The chemical problem at this site is that it mixes several kinds of surface. Exposed aromatic and aliphatic side chains lie among charged helical residues and a run of glycines, which offers little besides backbone. A binder has to cover the greasy parts without stranding polar groups away from water. The target is a lysozyme inhibitor LprI-like N-terminal domain-containing protein from Flavobacteriaceae, possibly a single domain of it, and the binder is a 74-residue minibinder. Every structure and binding outcome here is computed, not measured.

Target sequence: MKSYLSLTLFLLIFSFSFGQRKLTESELINIQTQIEKDAVKLKDSLNSNKDEFTTEYEIEIKIDLYKVNELRKRKIEIDWSTAGMSNAVYQEEKGYDKLLNKYYSILKNKLSTEDRKALTESQRNWIKFRDSERKLSSIISYDQYSGGGTIQSNIRAGKFCEITEQRLIEIIGYINRIVE

Starting binder: MIEELQRELEESIIDLAEKYRRNPDSRKEFWDELEAILEDFAEIYPGFGYSPSVVADFYFDFLGNFEYLISRFR

Predicted structure:
Amino acid sequence: MKSYLSLTLFLLIFSFSFGQRKLTESELINIQTQIEKDAVKLKDSLNSNKDEFTTEYEIEIKIDLYKVNELRKRKIEIDWSTAGMSNAVYQEEKGYDKLLNKYYSILKNKLSTEDRKALTESQRNWIKFRDSERKLSSIISYDQYSGGGTIQSNIRAGKFCEITEQRLIEIIGYINRIVE
Amino acid sequence: MIEELQRELEESIIDLAEKYRRNPDSRKEFWDELEAILEDFAEIYPGFGYSPSVVADFYFDFLGNFEYLISRFR
């Protein structure tokens, strides 16, 4: 067995004074405000560097993802407890879900009325899959199956977020494949 | 350096999995010790230049690849 107790003692020597704590409402508002300011800077930089092949959605997608990713990161920088990390990742999943709805609508509007039926059916089936996977993941977390522990909340949060993020990437991929 | 942190974390998790292999009654202890390992790694960043969010990214990556990491165990 590798002695992670020795690594723990070594890390404790170098890990001092700075500690985790719960995120306040004021801090969350400040984080969100700073992310909006930083997103404007990123957008300006991307626009300054774009060329004739850069698409409108390319930059918009990058900014949308930046905001979701940065909110998770900055929340965890303050509260990296097990509960804090789960909270940040569940909120990240909600961010991806909002973007999924946005880009699903964009994709839908690029299709003919008849062809939208295939997209709508695909999305309905994905929602059924998502909900059943969430249920299964939660069942597997029960003490009788997993052995329990507070880490199960992190496992569930990660799984929920991964499912939604994967679908967002797929929908964005379809948008990028459509010839204009 | 991030790759070194990832390797150290993977090795610690593999060592832990080896300790609890084939003992379903110890599954709760496995999870509790895994959480302790990950919390210890989350506290290293001031001394090694890693931020909590970077360590958390490795943490969730390992949780997503959990069964793969366990299966590398002999």

Round 1 changes Pro52 to Ile and Leu63 to Gln, both in the binder's third helix. The sequence containing them is predicted to bind more loosely than the start. Neither design settles into a reliable pose, so contacts cannot explain the difference. The start remains the best design so far.

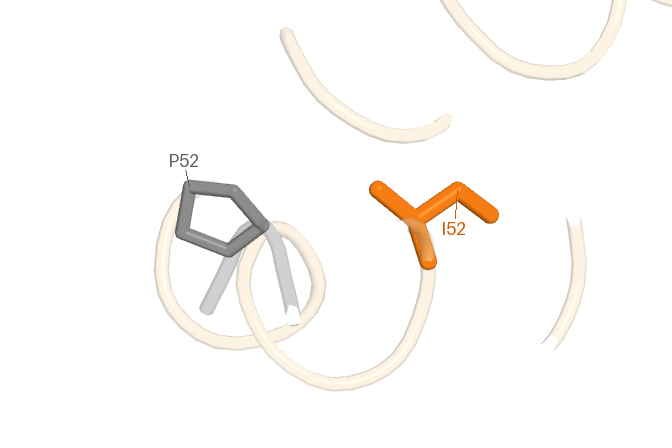
Pro52 to Ile, with the old binder overlaid on the new pose and no target residue near enough to draw; close-ups show old side chains in gray, new ones in orange and target residues in blue. In every panel, a dashed line is a polar contact in that particular model; only those that persist from model to model count as bonds in the text.

Round 2 changes Glu33 to Val in the second helix and Pro52 to Asn in the third. Once these edits are made, the modelled interaction is undermined. The pair removes a charge and frees a constrained backbone, but the binder's placement is too uncertain to say which matters. Both are dropped.

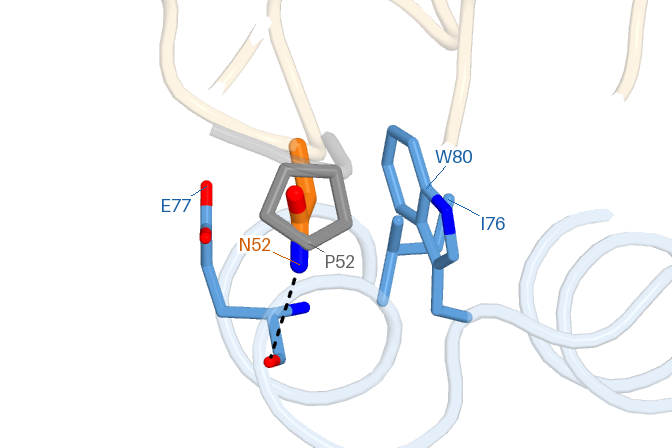
Pro52 to Asn, shown with target Ile76, Glu77 and Trp80.

Round 3 changes Tyr59 to Phe and Phe60 to Tyr, moving a hydroxyl between neighbouring rings on the third helix. Taken together, the edits appear to disfavor binding in the model. There is still no dependable pose to interpret, and the original rings stay.

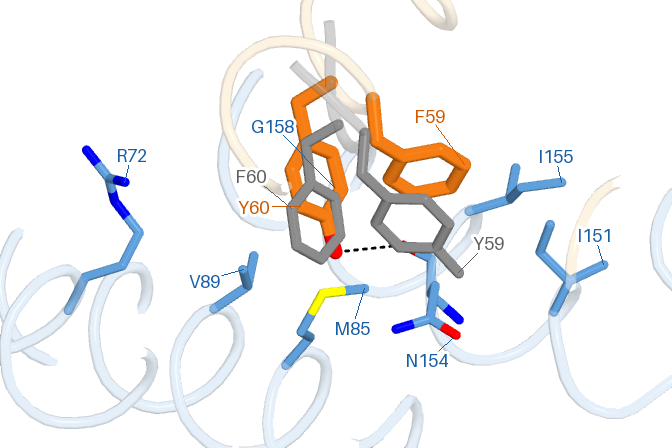
Tyr59 to Phe and Phe60 to Tyr, with target residues including Met85, Val89, Ile151 and Asn154.

Round 4 changes Glu43 to Leu in the second helix and Tyr59 to Gln in the third. What this variant does to predicted binding is reduce it. An acid turns greasy and a ring gives way to an amide, but with the docking unresolved, neither can be blamed. The start is retained.

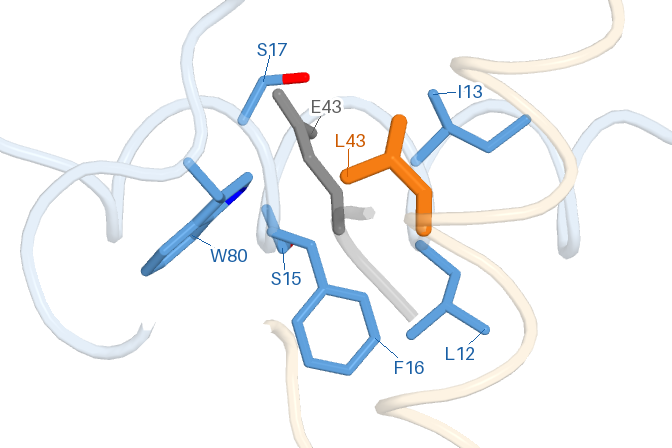
Glu43 to Leu, with target residues including Ile13, Phe16 and Trp80.

Round 5 changes Glu35 to Arg in the second helix and Ala56 to Glu in the third. Honestly, this mutant looks like a step backward in the predictions. It reverses one charge and adds another, again without a trustworthy pose to explain the result, and it is set aside.

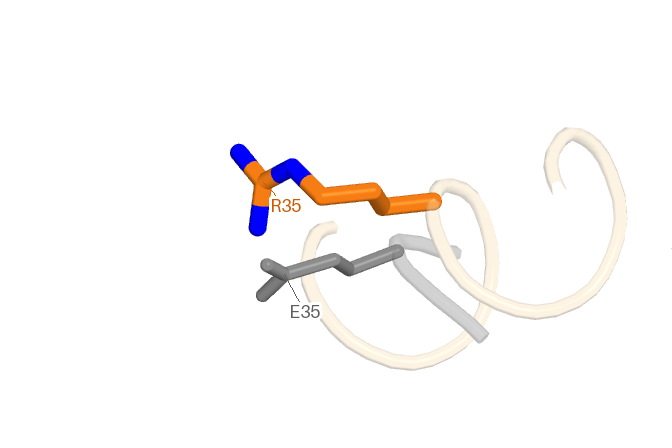
Glu35 to Arg, with the old binder overlaid on the new pose and no target residue within drawing range.

Round 6 changes Glu39 to Gln in the second helix. The sequence containing this edit is predicted to bind more tightly. A credible pose now emerges, with Gln39 hydrogen bonding to the backbone of target Trp80. Glutamine has much the same shape as glutamate, but it is neutral and can donate hydrogen bonds, which plausibly suits a close approach to backbone. Gln39 is carried forward.

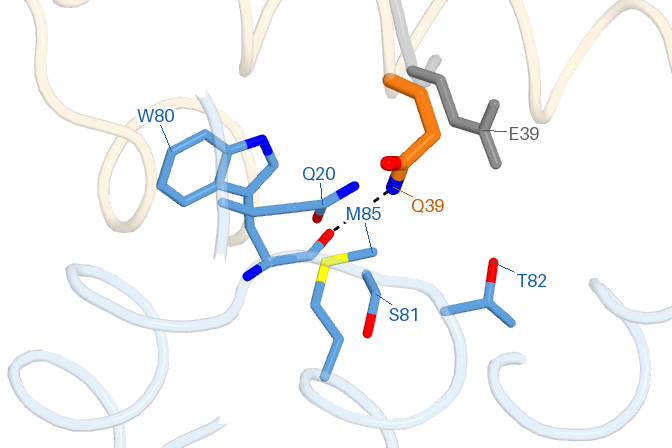
Glu39 to Gln, with target Gln20, Trp80, Ser81, Thr82 and Met85.

Round 7 changes Lys28 to Arg and Leu38 to Phe, both in the second helix. Once they are made, the predicted interaction is greatly strengthened. Lys28 touches only target Gly147, whereas Arg28 lies along Gly147, Gly148 and Gly149. Leu38 has no consistent partner, while Phe38 rests against target Met85. Binder Gln39 also gains a hydrogen bond to target Gln20.

Arginine's flat guanidinium group can lie against exposed backbone, and aromatic rings pair well with methionine. Either could account for the gain, so the credit stays with the pair, and both join the best design so far.

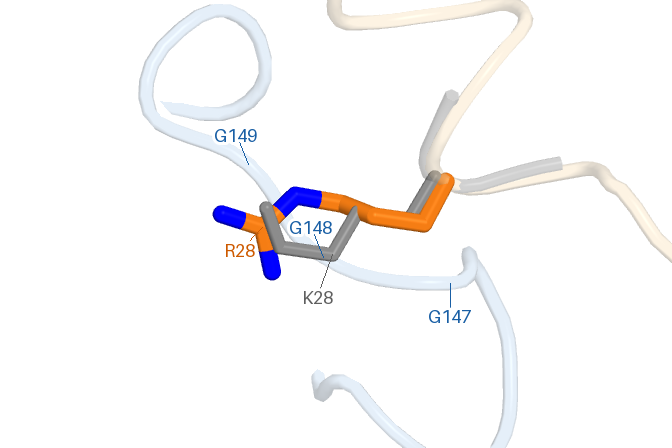
Lys28 to Arg, with target Gly147, Gly148 and Gly149.

Round 8 changes Gly47 to Ala at the end of the second helix. Taken on its own, the edit appears binding-neutral in the model. Neither residue keeps a steady contact with the target, so the added methyl probably has nothing to engage. Gly47 stays.

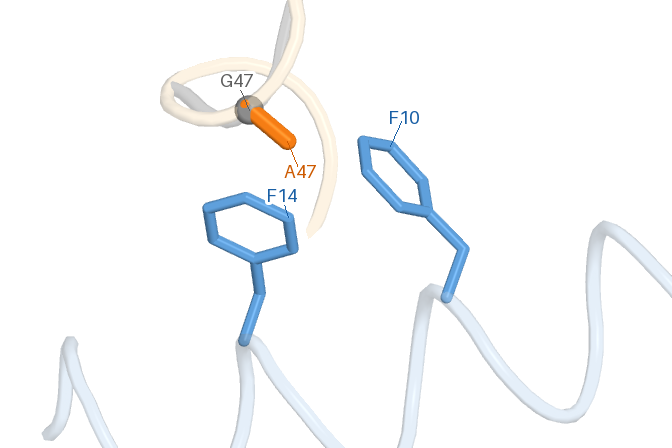
Gly47 to Ala, with target Phe10 and Phe14.

Round 9 changes Phe38 to Met in the second helix and Phe60 to Leu in the third. What the variant does to computed binding, relative to the best design so far, is reduce it. Met38 keeps the contact with target Met85. Phe60, however, spans target Met85, Val89, Asn154 and Gly158, and Leu60 reaches only Asn154. Binder Ala56 picks up Met85, while binder Leu63 loses Asn154. Poorer filling by the smaller leucine is the likely cause, though Met38 may contribute. Both phenylalanines are kept.

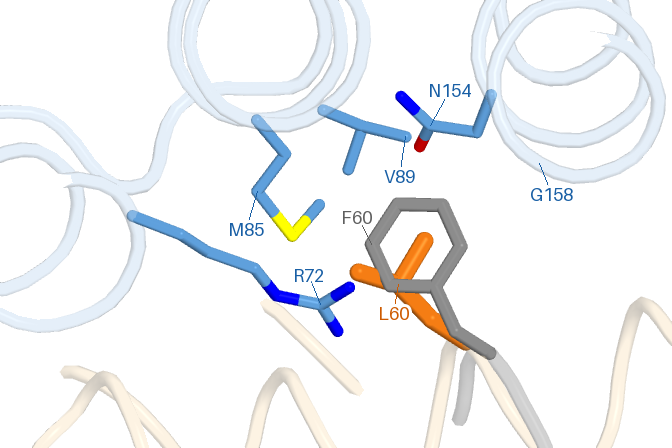
Phe60 to Leu, with target Arg72, Met85, Val89, Asn154 and Gly158.

Round 10 changes Glu43 to Tyr in the second helix and Pro52 to Leu in the third. Honestly, the mutant looks like a large step backward in predicted binding. Glu43 only grazes target Ile13, Phe18 and Trp80, while Tyr43 sits against Ser17 and Trp80. Leu52 keeps proline's contact with Trp80 and adds packing and a backbone hydrogen bond to target Glu77, which binder Ser53 no longer packs against.

These contacts do not explain so large a loss. Proline may be helping to fix the start of the third helix, but it is not replaced alone here. Neither edit is kept.

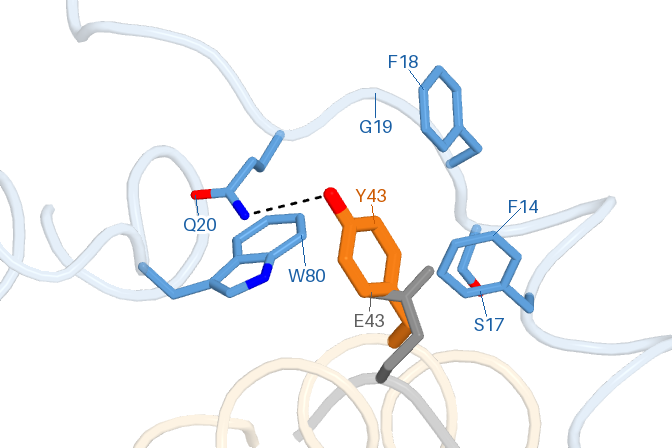
Glu43 to Tyr, with target residues including Ser17, Phe18 and Trp80.

Round 11 changes Glu43 to Lys. The sequence containing it is expected to bind about as tightly as the best design so far. Lys43 merely brushes target Phe18. Elsewhere, binder Arg28 loses target Gly148 and binder Glu35 loses target Ile151. Tolerance of a charge reversal suggests that position 43 is peripheral in this design. Glu43 remains.

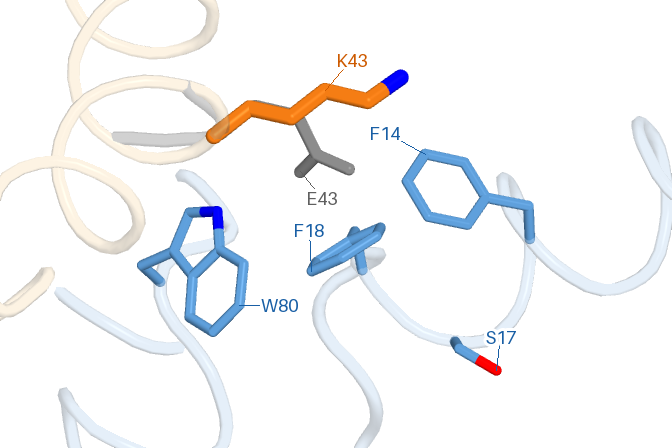
Glu43 to Lys, with target Phe14, Ser17, Phe18 and Trp80.

Round 12 changes Tyr59 to Asn. Once this edit is made, the modelled interaction is weakened. Tyr59 packs against target Met85, Ile151 and Asn154 and hydrogen bonds to Asn154, and Asn59 keeps only the hydrogen bond. Binder Gln39 gains target Ser81 and binder Ala56 gains Met85, without making up the deficit. The ring's cover of hydrophobic surface therefore seems to matter, and Tyr59 stays.

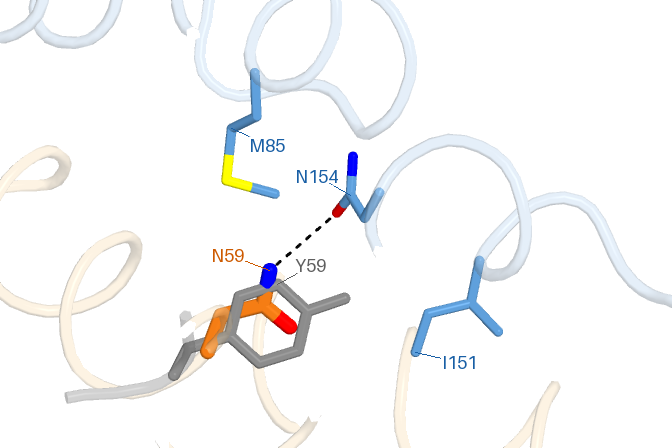
Tyr59 to Asn, with target Met85, Ile151 and Asn154.

Round 13 changes Pro46 to His in the second helix and Ser53 to Ala in the third. Taken as a pair, the edits appear to favor binding in the model. Pro46 has no lasting contact, while His46 packs against target Trp80. Ala53 keeps serine's packing on target Lys73 and Ile76 but gives up its packing and hydrogen bonds with Glu77. Binder Ser51 now touches Glu77, Glu43 hydrogen bonds to Trp80, and Gln39 meets target Ser81.

An imidazole against the indole and a helix-friendly alanine beside Ile76 may outweigh the lost hydrogen bonds, although their shares cannot be separated. Both edits are carried forward.

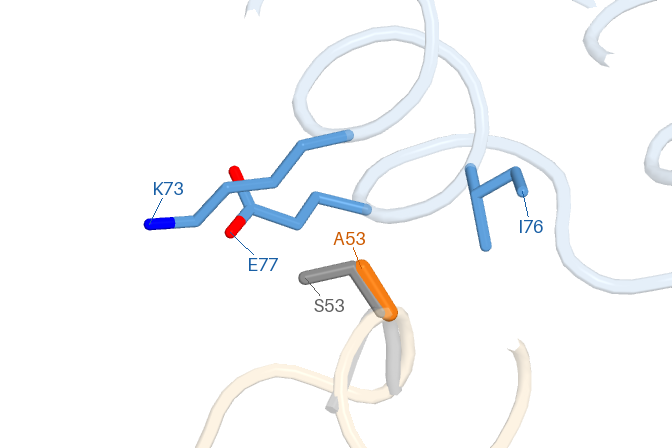
Ser53 to Ala, with target Lys73, Ile76 and Glu77.

Round 14 changes Trp31 to Asn in the second helix. What this variant does to predicted binding is essentially nothing. Trp31 hydrogen bonds to the backbone of target Ser146 and packs against Ile151 and Ile155. Asn31 loses Ile155, keeps the other two contacts and adds a hydrogen bond to the Gly148 backbone. Binder Glu35 also gains packing on target Thr150 and a hydrogen bond to the Ile151 backbone. The new polar contacts may offset the missing bulk. With no advantage shown, Trp31 stays.

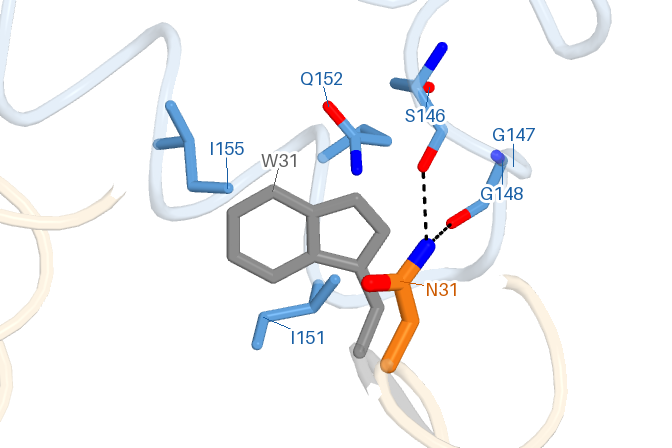
Trp31 to Asn, with target residues including Ser146, Gly148, Ile151 and Ile155.

Round 15 changes Glu33 to Asp in the second helix and Tyr50 to Phe in the loop that follows. Honestly, the mutant looks like a wash in the predictions. Both edits are conservative, and neither position holds a steady target contact before or after. They are not adopted.

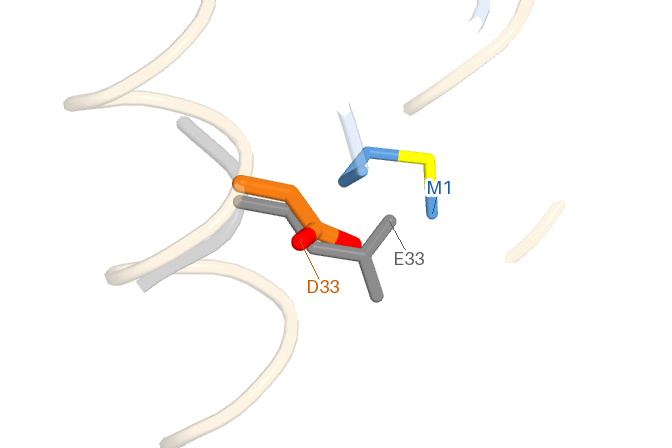
Glu33 to Asp, with target Met1.

The best design overall comes from round 13 and carries Lys28 to Arg, Leu38 to Phe, Glu39 to Gln, Pro46 to His and Ser53 to Ala. It has a confidently modelled interface and is predicted to bind far better than the start.

Final binder: MIEELQRELEESIIDLAEKYRRNPDSRREFWDELEAIFQDFAEIYHGFGYSPAVVADFYFDFLGNFEYLISRFR

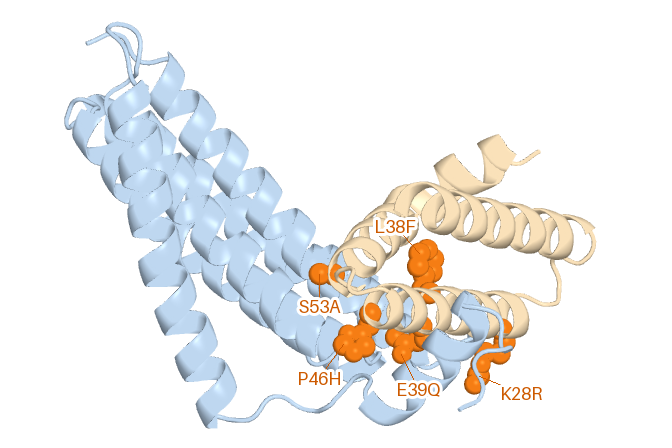
The whole final complex, with the target in pale blue, the binder in pale orange and the side chains that differ from the start as orange spheres.

The predictions favor a binder that covers the target's hydrophobic patch at Met85, Val89, Ile151 and Ile155, with aromatic rings at binder positions 59 and 60 supported by Leu34 and Leu63. Around target Trp80, they favor a neutral amide at 39 to bond with the backbone, alongside packing from Ala42, His46 and Pro52. Small side chains at 53 and 56 fit against target Ile76. At the glycine loop, the favored design has arginine at 28 and a hydrogen-bond donor at 31, which need not be large. Phe38 arrives with Arg28 but shows no steady contact in the final model, so its role is less certain.

Polar contacts complete the modelled interface: binder Glu35 with target Thr82 and Thr150, Glu43 with Trp80, Ser51 with Glu77, and a salt bridge from Asp57 to Arg72. None has its value established by a single edit. The predictions argue against returning an acid to position 39 or shrinking the ring at 59, and probably the one at 60. They also counsel caution with Pro52, since every variant replacing it fares worse, though always alongside another edit. Conservative edits away from the interface offer no predicted gain, and extra contacts alone are no guarantee of one.